Client: What is the target, and where does the binder sit?

Consultant: It is an ABC transporter permease from Gelidibacter, possibly just one domain. The binder, a nanobody, is modelled on a site spanning helices, strands and loops. All structures and outcomes here come from computation, not measurement.

Client: The target sequence is: MKALEIPITDLDSIKKLIPHREPMIMVDSLLEFNDGEALVGFTILKDNIFLNNDEFSETGLIEHMAQAAALYIGFKNHTKEQSAKEGFIASIKKLNIQMLPKVDQVITTEVSIIHEIMHMSTVKLSTFSNGIEIANAQMNTVLKEDE

The starting nanobody, numbered sequentially along its chain, is: QVQLQESGGGLVQPGGSLRLSCAASGFTVEDYIMYWVRQAPEKGLEWVSTIIGDGDLKYYKDSVKGRFTVSRDNAKNTLYLQMNSLKPEDAAQYYCAKRPFFVGEDYDDYDGLAYRGQGTQVTVSS

Folding the sequences together gives this model.
């Protein structure tokens, strides 16, 4: 088996890093990864559950951003051979949506870890379409310990 | 443990109303993004509405906007879906769901919703 190498663009490999599955998976690639940051991609397909009349909804964008954070954590844990952990978003502090993307558009999200203490992280998320920022958010995440 | 229990479904005539309830235990609904989704027989899962606990942000599928209202009662840890002006195309099994975002090695048993109840049936017929 090949080691997972950045960029990861096959969905089966992405599914090894996060628990999300069809119809709820809203990420399809991990394009860049460094300690404390990542770039995550997603192509909005016609059958996406969060479309409203060919427009990707606010709910879809929020889910994509949350899953981009999860994908960062999933790849980091995978490189360290750590066991799976369940987590949740404890809060969404800042959410700004300037534009909703449409079906067939590709979006990318920059993930930045602002603060990390034990099982808690503050994550900044910036989503782009065609090089233009269309949304940003800050999320606090909490991971459950195993057992 | 996380548990979700939907109720309030039933048989209603076109144009009628129902209120669905989703009682939650094992977590505080206010802290999570919560969904209502539905599935008609032999159809795929359809997102219906979303409520986010940080300020009463609520989102709806266009086909139900103006007819359905999602809400919650934090004291009862319960999510609601008020459905008015029901149409035959609204007939489905309705689920509430708590979104996950966790990471790990093996998630083959997930159906994409992670945490949902058994659902409640809504039937619309004359």
């Amino acid at each position: 088996m090949k080691a997972l190498e950045i960029p990861i663009t096959d969905l089966d490999s992405i599914k090894k890093l996060i628990p999300h599955r069809e119809p709820m998976i809203m990420v399809d690639s991990l394009l860049e990864f460094n300690d404390g940051e990542a770039l995550v991609g997603f192509t909005i397909l016609k059958d996406n559950i969060f479309l409203n009349n060919d427009e990707f909804s606010e709910t879809g964008l929020i889910e994509h951003m949350a899953q981009a954070a999860a994908l960062y954590i999933g790849f980091k844990n995978h490189t360290k051979e750590q066991s799976a952990k369940e987590g949740f978003i404890a809060s969404i502090k800042k959410l700004n949506i300037q534009m909703l993307p449409k079906v067939d558009q590709v979006i990318t999200t920059e993930v930045s870890i602002i603060h990390e203490i034990m099982h808690m992280s503050t994550v900044k998320l910036s989503t782009f379409s065609n090089g233009i920022e269309i949304a940003n958010a800050q999320m606090n995440t909490v991971l459950k310990e195993d057992e | 443990q996380v548990q979700l229990q939907e109720s309030g479904g039933g048989l209603v005539q076109p144009g009628g109303s129902l209120r669905l309830s989703c009682a939650a235990s094992g977590f505080t609904v206010e802290d999570y993004i919560m969904y209502w989704v539905r599935q008609a027989p032999e159809k795929g899962l359809e997102w219906v509405s979303t409520i986010i606990g940080d300020g009463d942000l609520k989102y709806y599928k266009d086909s139900v906007k103006g007819r359905f209202t999602v809400s919650r009662d934090n004291a009862k840890n319960t999510l609601y879906l008020q459905m008015n002006s029901l149409k035959p195309e609204d007939a489905a099994q309705y689920y509430c769901a708590k979104r996950p975002f966790f990471v790990g090695e093996d998630y083959d048993d997930y159906d994409g919703l992670a945490y949902r109840g058994q659902g409640t049936q809504v039937t619309v017929s004359s």

With the binder replacements Y35→N and F101→L, would it lose grip?

Consultant: Yes, its predicted grip loosens. Originally, Y35 in CDR1 rests against target M24, F50 and T59 and hydrogen-bonds to E63, while F101 in CDR3 meets target G87, F88 and T141. The variant cannot be placed reliably, and neither lost ring can be blamed alone.

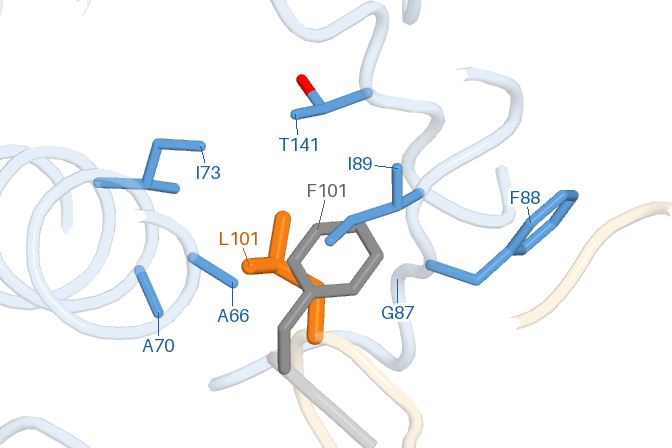
F101→L near target G87, F88 and T141, with the old side chain gray, the new orange and the target blue. Here and below, any dashes link polar atoms that lie close in one sampled model; the text goes by what most predictions agree on, which may be fewer bonds.

Client: Is the Y110→F variant stronger or weaker than the baseline, our best design so far?

Consultant: Neither, it is predicted about on par. Either ring at this CDR3 position lies against target P19, so the hydroxyl seems dispensable. The baseline stays.

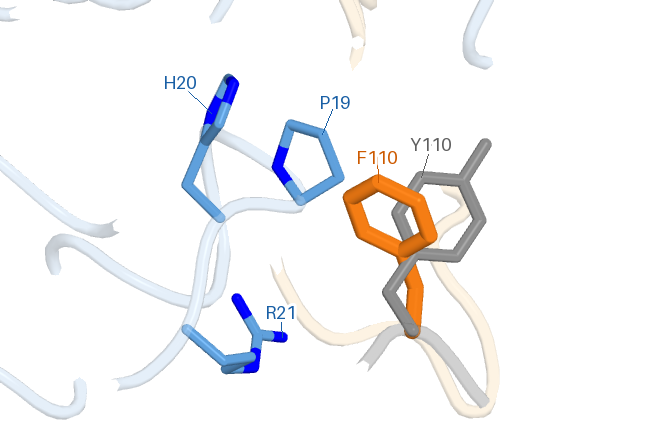
Y110→F beside target P19, H20 and R21.

Client: True or false: R99→D strengthens binding.

Consultant: True, predicted binding improves, and this becomes the baseline. The contacts don't readily explain it: this CDR3 position trades a salt bridge with target E63 for a nearby like charge. Elsewhere, binder P100 gains target P19 and binder I33 leaves target I92, so the loops may settle differently.

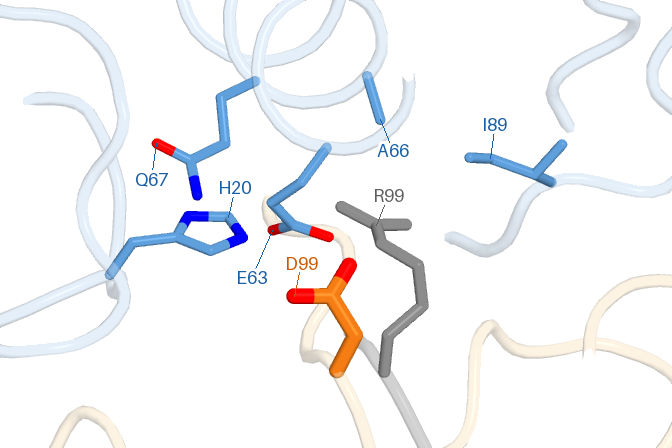
R99→D near target H20, E63 and A66.

Client: Your verdict on Y110→E: help, hindrance or neither?

Consultant: Neither, really, in the prediction, so it is not kept. Both side chains only graze target R21, suggesting a peripheral position.

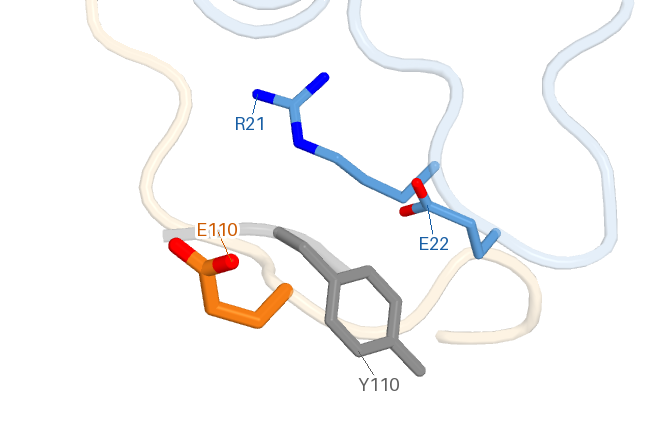
Y110→E beside target R21 and E22.

Client: Should I52→P with G112→I be considered a gain-of-binding variant?

Consultant: No, it is predicted to lose binding heavily. In the baseline, I52 in CDR2 makes hydrophobic contact with target I62 and I92, and G112 in CDR3 skims target R21 and M24. No dependable pose emerges for the variant. Proline might distort CDR2, or isoleucine might crowd CDR3.

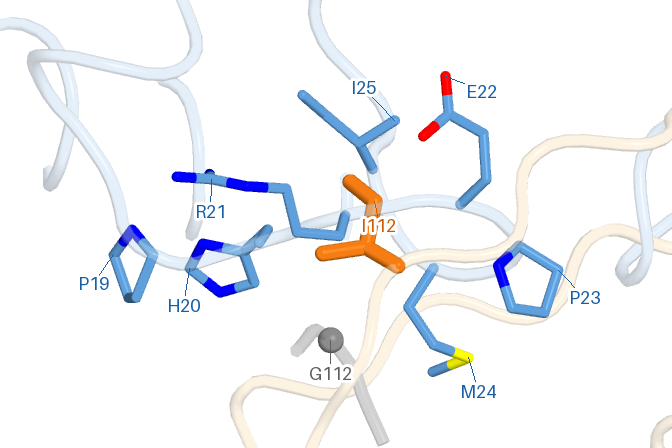
G112→I, overlaid on the earlier design's pose, near target R21 and M24.

Client: Would Y35→H with Y110→Q loosen the grip?

Consultant: Yes, the modelled grip loosens. Histidine keeps target M24 and F50 but loses T59 and the hydrogen bond to E63. Binder T50 also loses its bond to target T59. Position 110 still just brushes target R21, so losing Y35 is the likelier cause, though this trial doesn't isolate it.

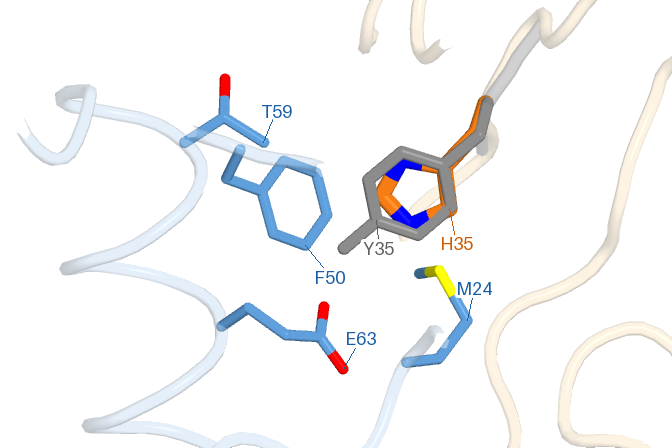
Y35→H among target M24, F50, T59 and E63.

Client: Does V103→I make a stronger or weaker binder?

Consultant: Neither, it is computed to be about level, and valine stays. This CDR3 residue keeps target I73 and gains L143, but gives up K85, including a backbone hydrogen bond, and E86. Those changes may offset each other.

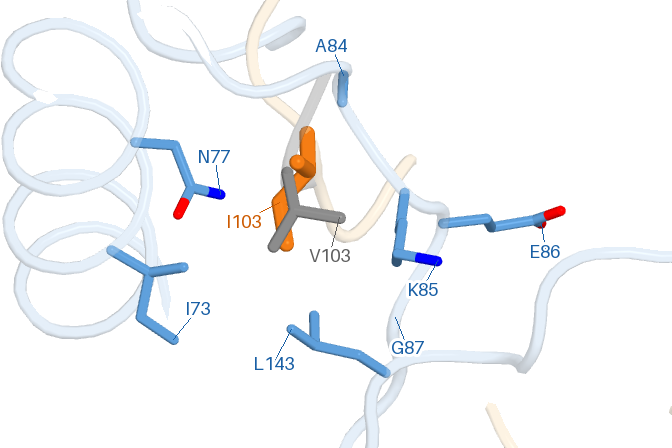
V103→I near target I73, K85 and L143.

Client: True or false: F102→G with D106→K strengthens binding.

Consultant: True, binding is predicted to improve, and both CDR3 replacements carry forward. F102 leaned on target P19, whereas glycine only skims the surface. K106 now meets that proline, where aspartate had no lasting contact, and binder V103 gains target A70 and G74. The loop may fit more closely, but neither replacement earns sole credit.

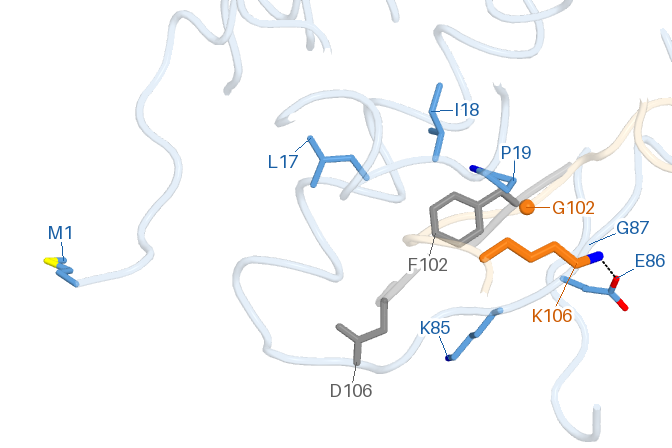
F102→G and D106→K near target P19, K85 and E86.

Client: Is Y115→N a help, a hindrance or neither?

Consultant: Neither, by prediction, so the baseline stands. This CDR3 tyrosine hardly reaches target E86 and asparagine makes no steady contact, so little seems lost.

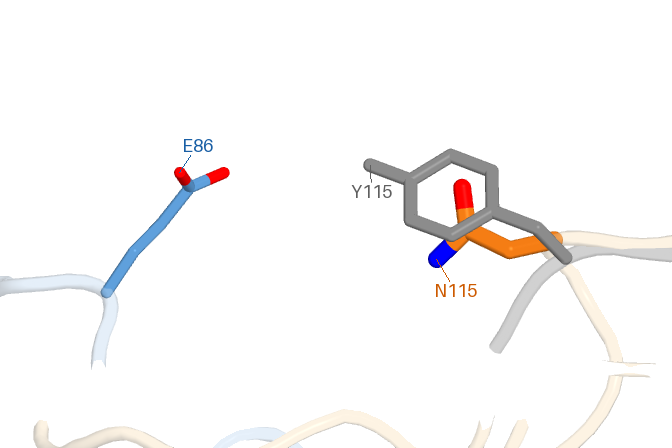
Y115→N beside target E86.

Client: Does P100→R count as a gain of binding?

Consultant: Yes, it gains predicted binding and joins the baseline. Proline at this CDR3 position sat against target H20. Arginine keeps the backbone hydrogen bond to that histidine, lies along target P19 and forms a salt bridge with E86. Its length and charge both seem useful.

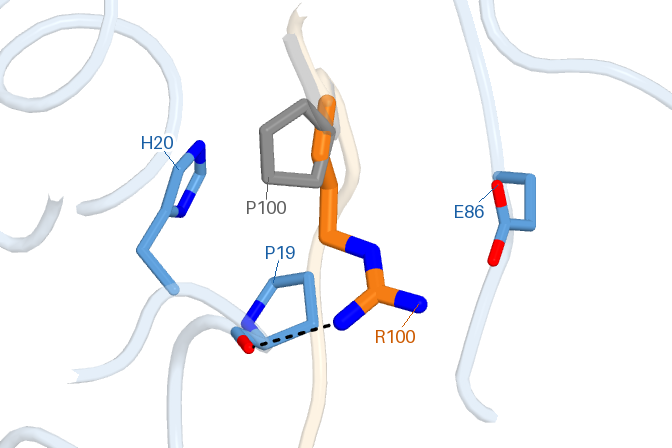
P100→R with target P19, H20 and E86.

Client: If Y35→N and E105→Y were made, would the binder lose grip?

Consultant: Yes, its predicted grip loosens greatly. Asparagine scarcely reaches target M24, F50 and T59 and loses the bond to E63. In CDR3, E105 had packing and a backbone hydrogen bond with target K16, while tyrosine merely grazes target A84. Either loss could matter.

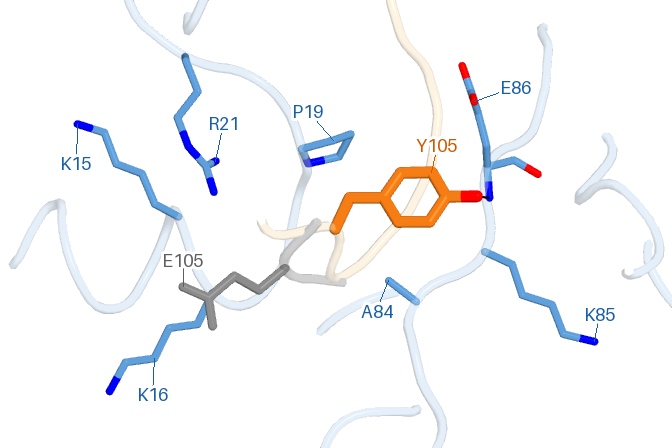
E105→Y near target K16, R21 and A84.

Client: Is R100→A stronger or weaker than the baseline?

Consultant: Much weaker, as modelled. Alanine retains the backbone bond to target H20 but loses the P19 packing and E86 salt bridge, suggesting that arginine's side chain itself contributes.

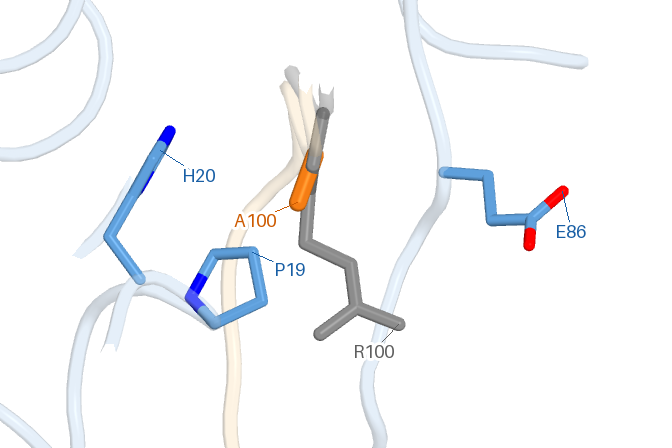
R100→A with target P19, H20 and E86.

Client: True or false: E105→D strengthens binding.

Consultant: False; predicted binding is essentially unchanged, and glutamate stays. Aspartate still touches target K16, without the backbone bond, and gains a salt bridge to target R21. Binder R100 loses its bridge to target E86, perhaps evening the trade.

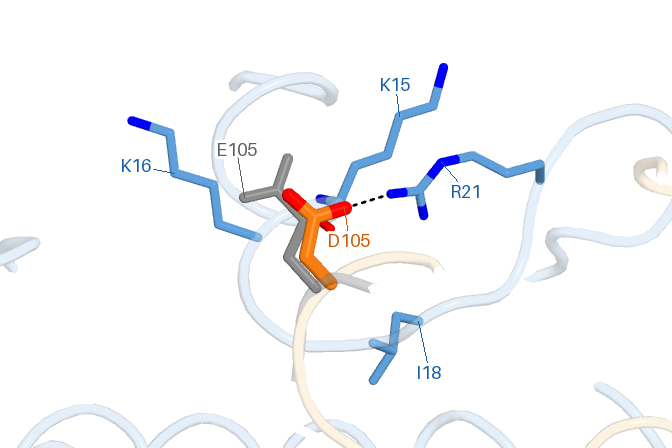
E105→D near target K16 and R21.

Client: What is your verdict on G104→N with G112→E?

Consultant: A large predicted hindrance. G104 in CDR3 had a backbone hydrogen bond with target L17, but asparagine holds no stable contact. Position 112 goes from skimming target M24 to pressing on it, bringing negative charge near target E63. Altered loop shape, repulsion or both could be responsible.

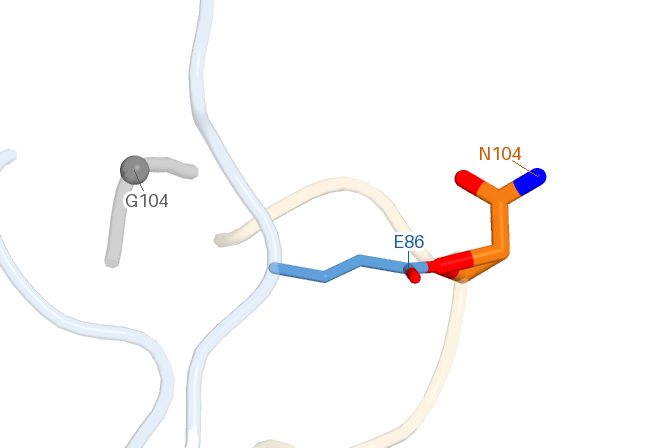
G104→N near target E86, with the old binder overlaid on the new pose.

Client: Should F101→I be considered a gain-of-binding variant?

Consultant: No, computed binding falls sharply. Isoleucine keeps target G87, F88 and I89, including the backbone bond to G87, but loses A70, T141 and L143. The broad ring apparently spans helix and strands as a smaller, branched side chain cannot.

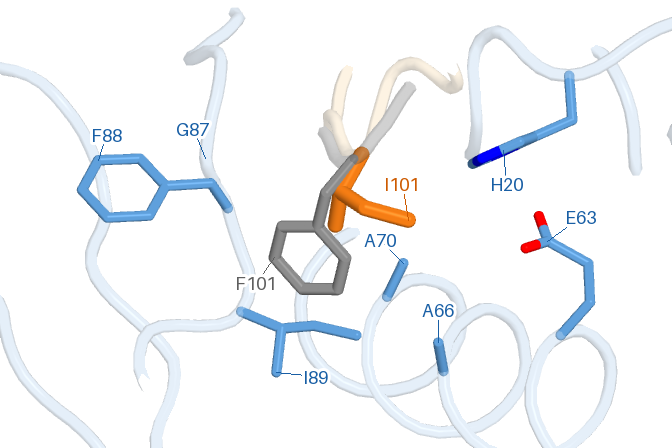
F101→I among target A70, G87, F88 and I89.

Client: Would V103→G cost the binder grip?

Consultant: Yes, its expected grip loosens greatly. The backbone bond to target K85 survives, but packing against A70, I73, G74 and L143 disappears. Since isoleucine was tolerated earlier, this patch seems to need hydrophobic bulk.

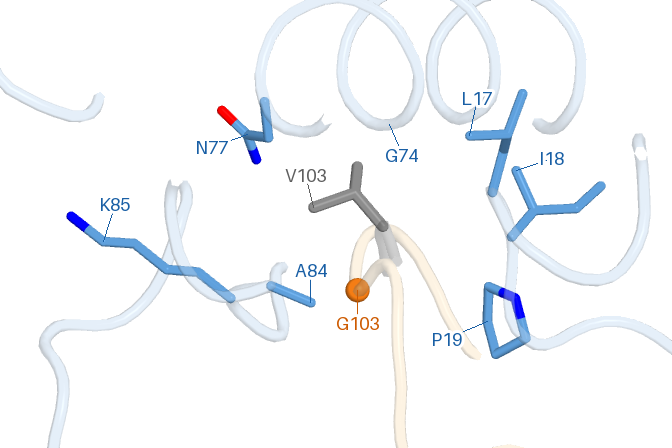
V103→G near target G74, N77 and K85.

Client: Is G104→I stronger or weaker than the baseline?

Consultant: Far weaker, in the prediction. The backbone bond to target L17 goes, leaving only glancing contacts, and neighbouring binder V103 loses its bond to target K85. The loop probably needs a backbone shape that glycine adopts easily.

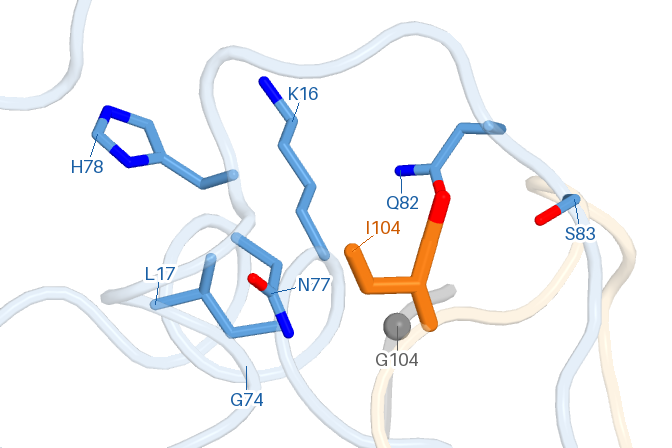
G104→I near target K16, L17 and N77.

Client: Which design is best overall?

Consultant: The one carrying R99→D, P100→R, F102→G and D106→K, predicted to bind far better than the start, with a confidently modelled interface. Its sequence is: QVQLQESGGGLVQPGGSLRLSCAASGFTVEDYIMYWVRQAPEKGLEWVSTIIGDGDLKYYKDSVKGRFTVSRDNAKNTLYLQMNSLKPEDAAQYYCAKDRFGVGEKYDDYDGLAYRGQGTQVTVSS

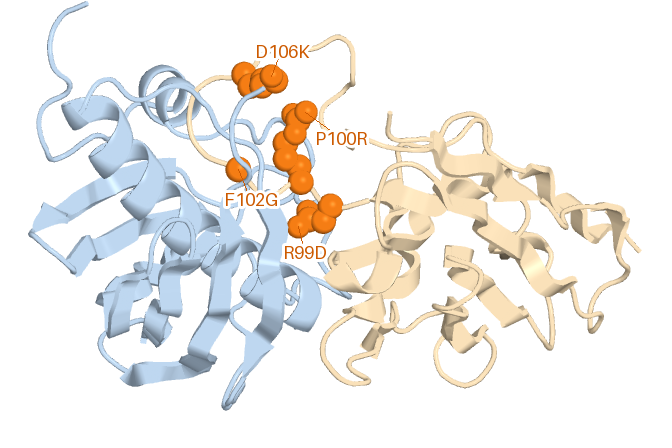
The final complex, with the target pale blue, the binder pale orange and side chains differing from the start as orange spheres.

Client: What does this target want from a binder?

Consultant: The predictions favor a closely fitting CDR3: arginine at 100 for target P19 and E86, phenylalanine at 101 spanning target A70 and the strands, valine or a similar hydrophobic residue at 103 against target I73, and glycine at 104 beside target L17. They also favor G102 with K106 as a pair, and aspartate over arginine at 99, for unclear reasons.

Outside CDR3, binder Y35 appears to supply both packing and a hydrogen bond, and I52 a hydrophobic contact, though neither is changed alone. Binder positions 110 and 115 tolerate the single replacements tried, and 105 accepts either acid. The predictions argue against trimming R100, F101 or V103, adding bulk at G104 and, less certainly, replacing Y35, I52 or G112.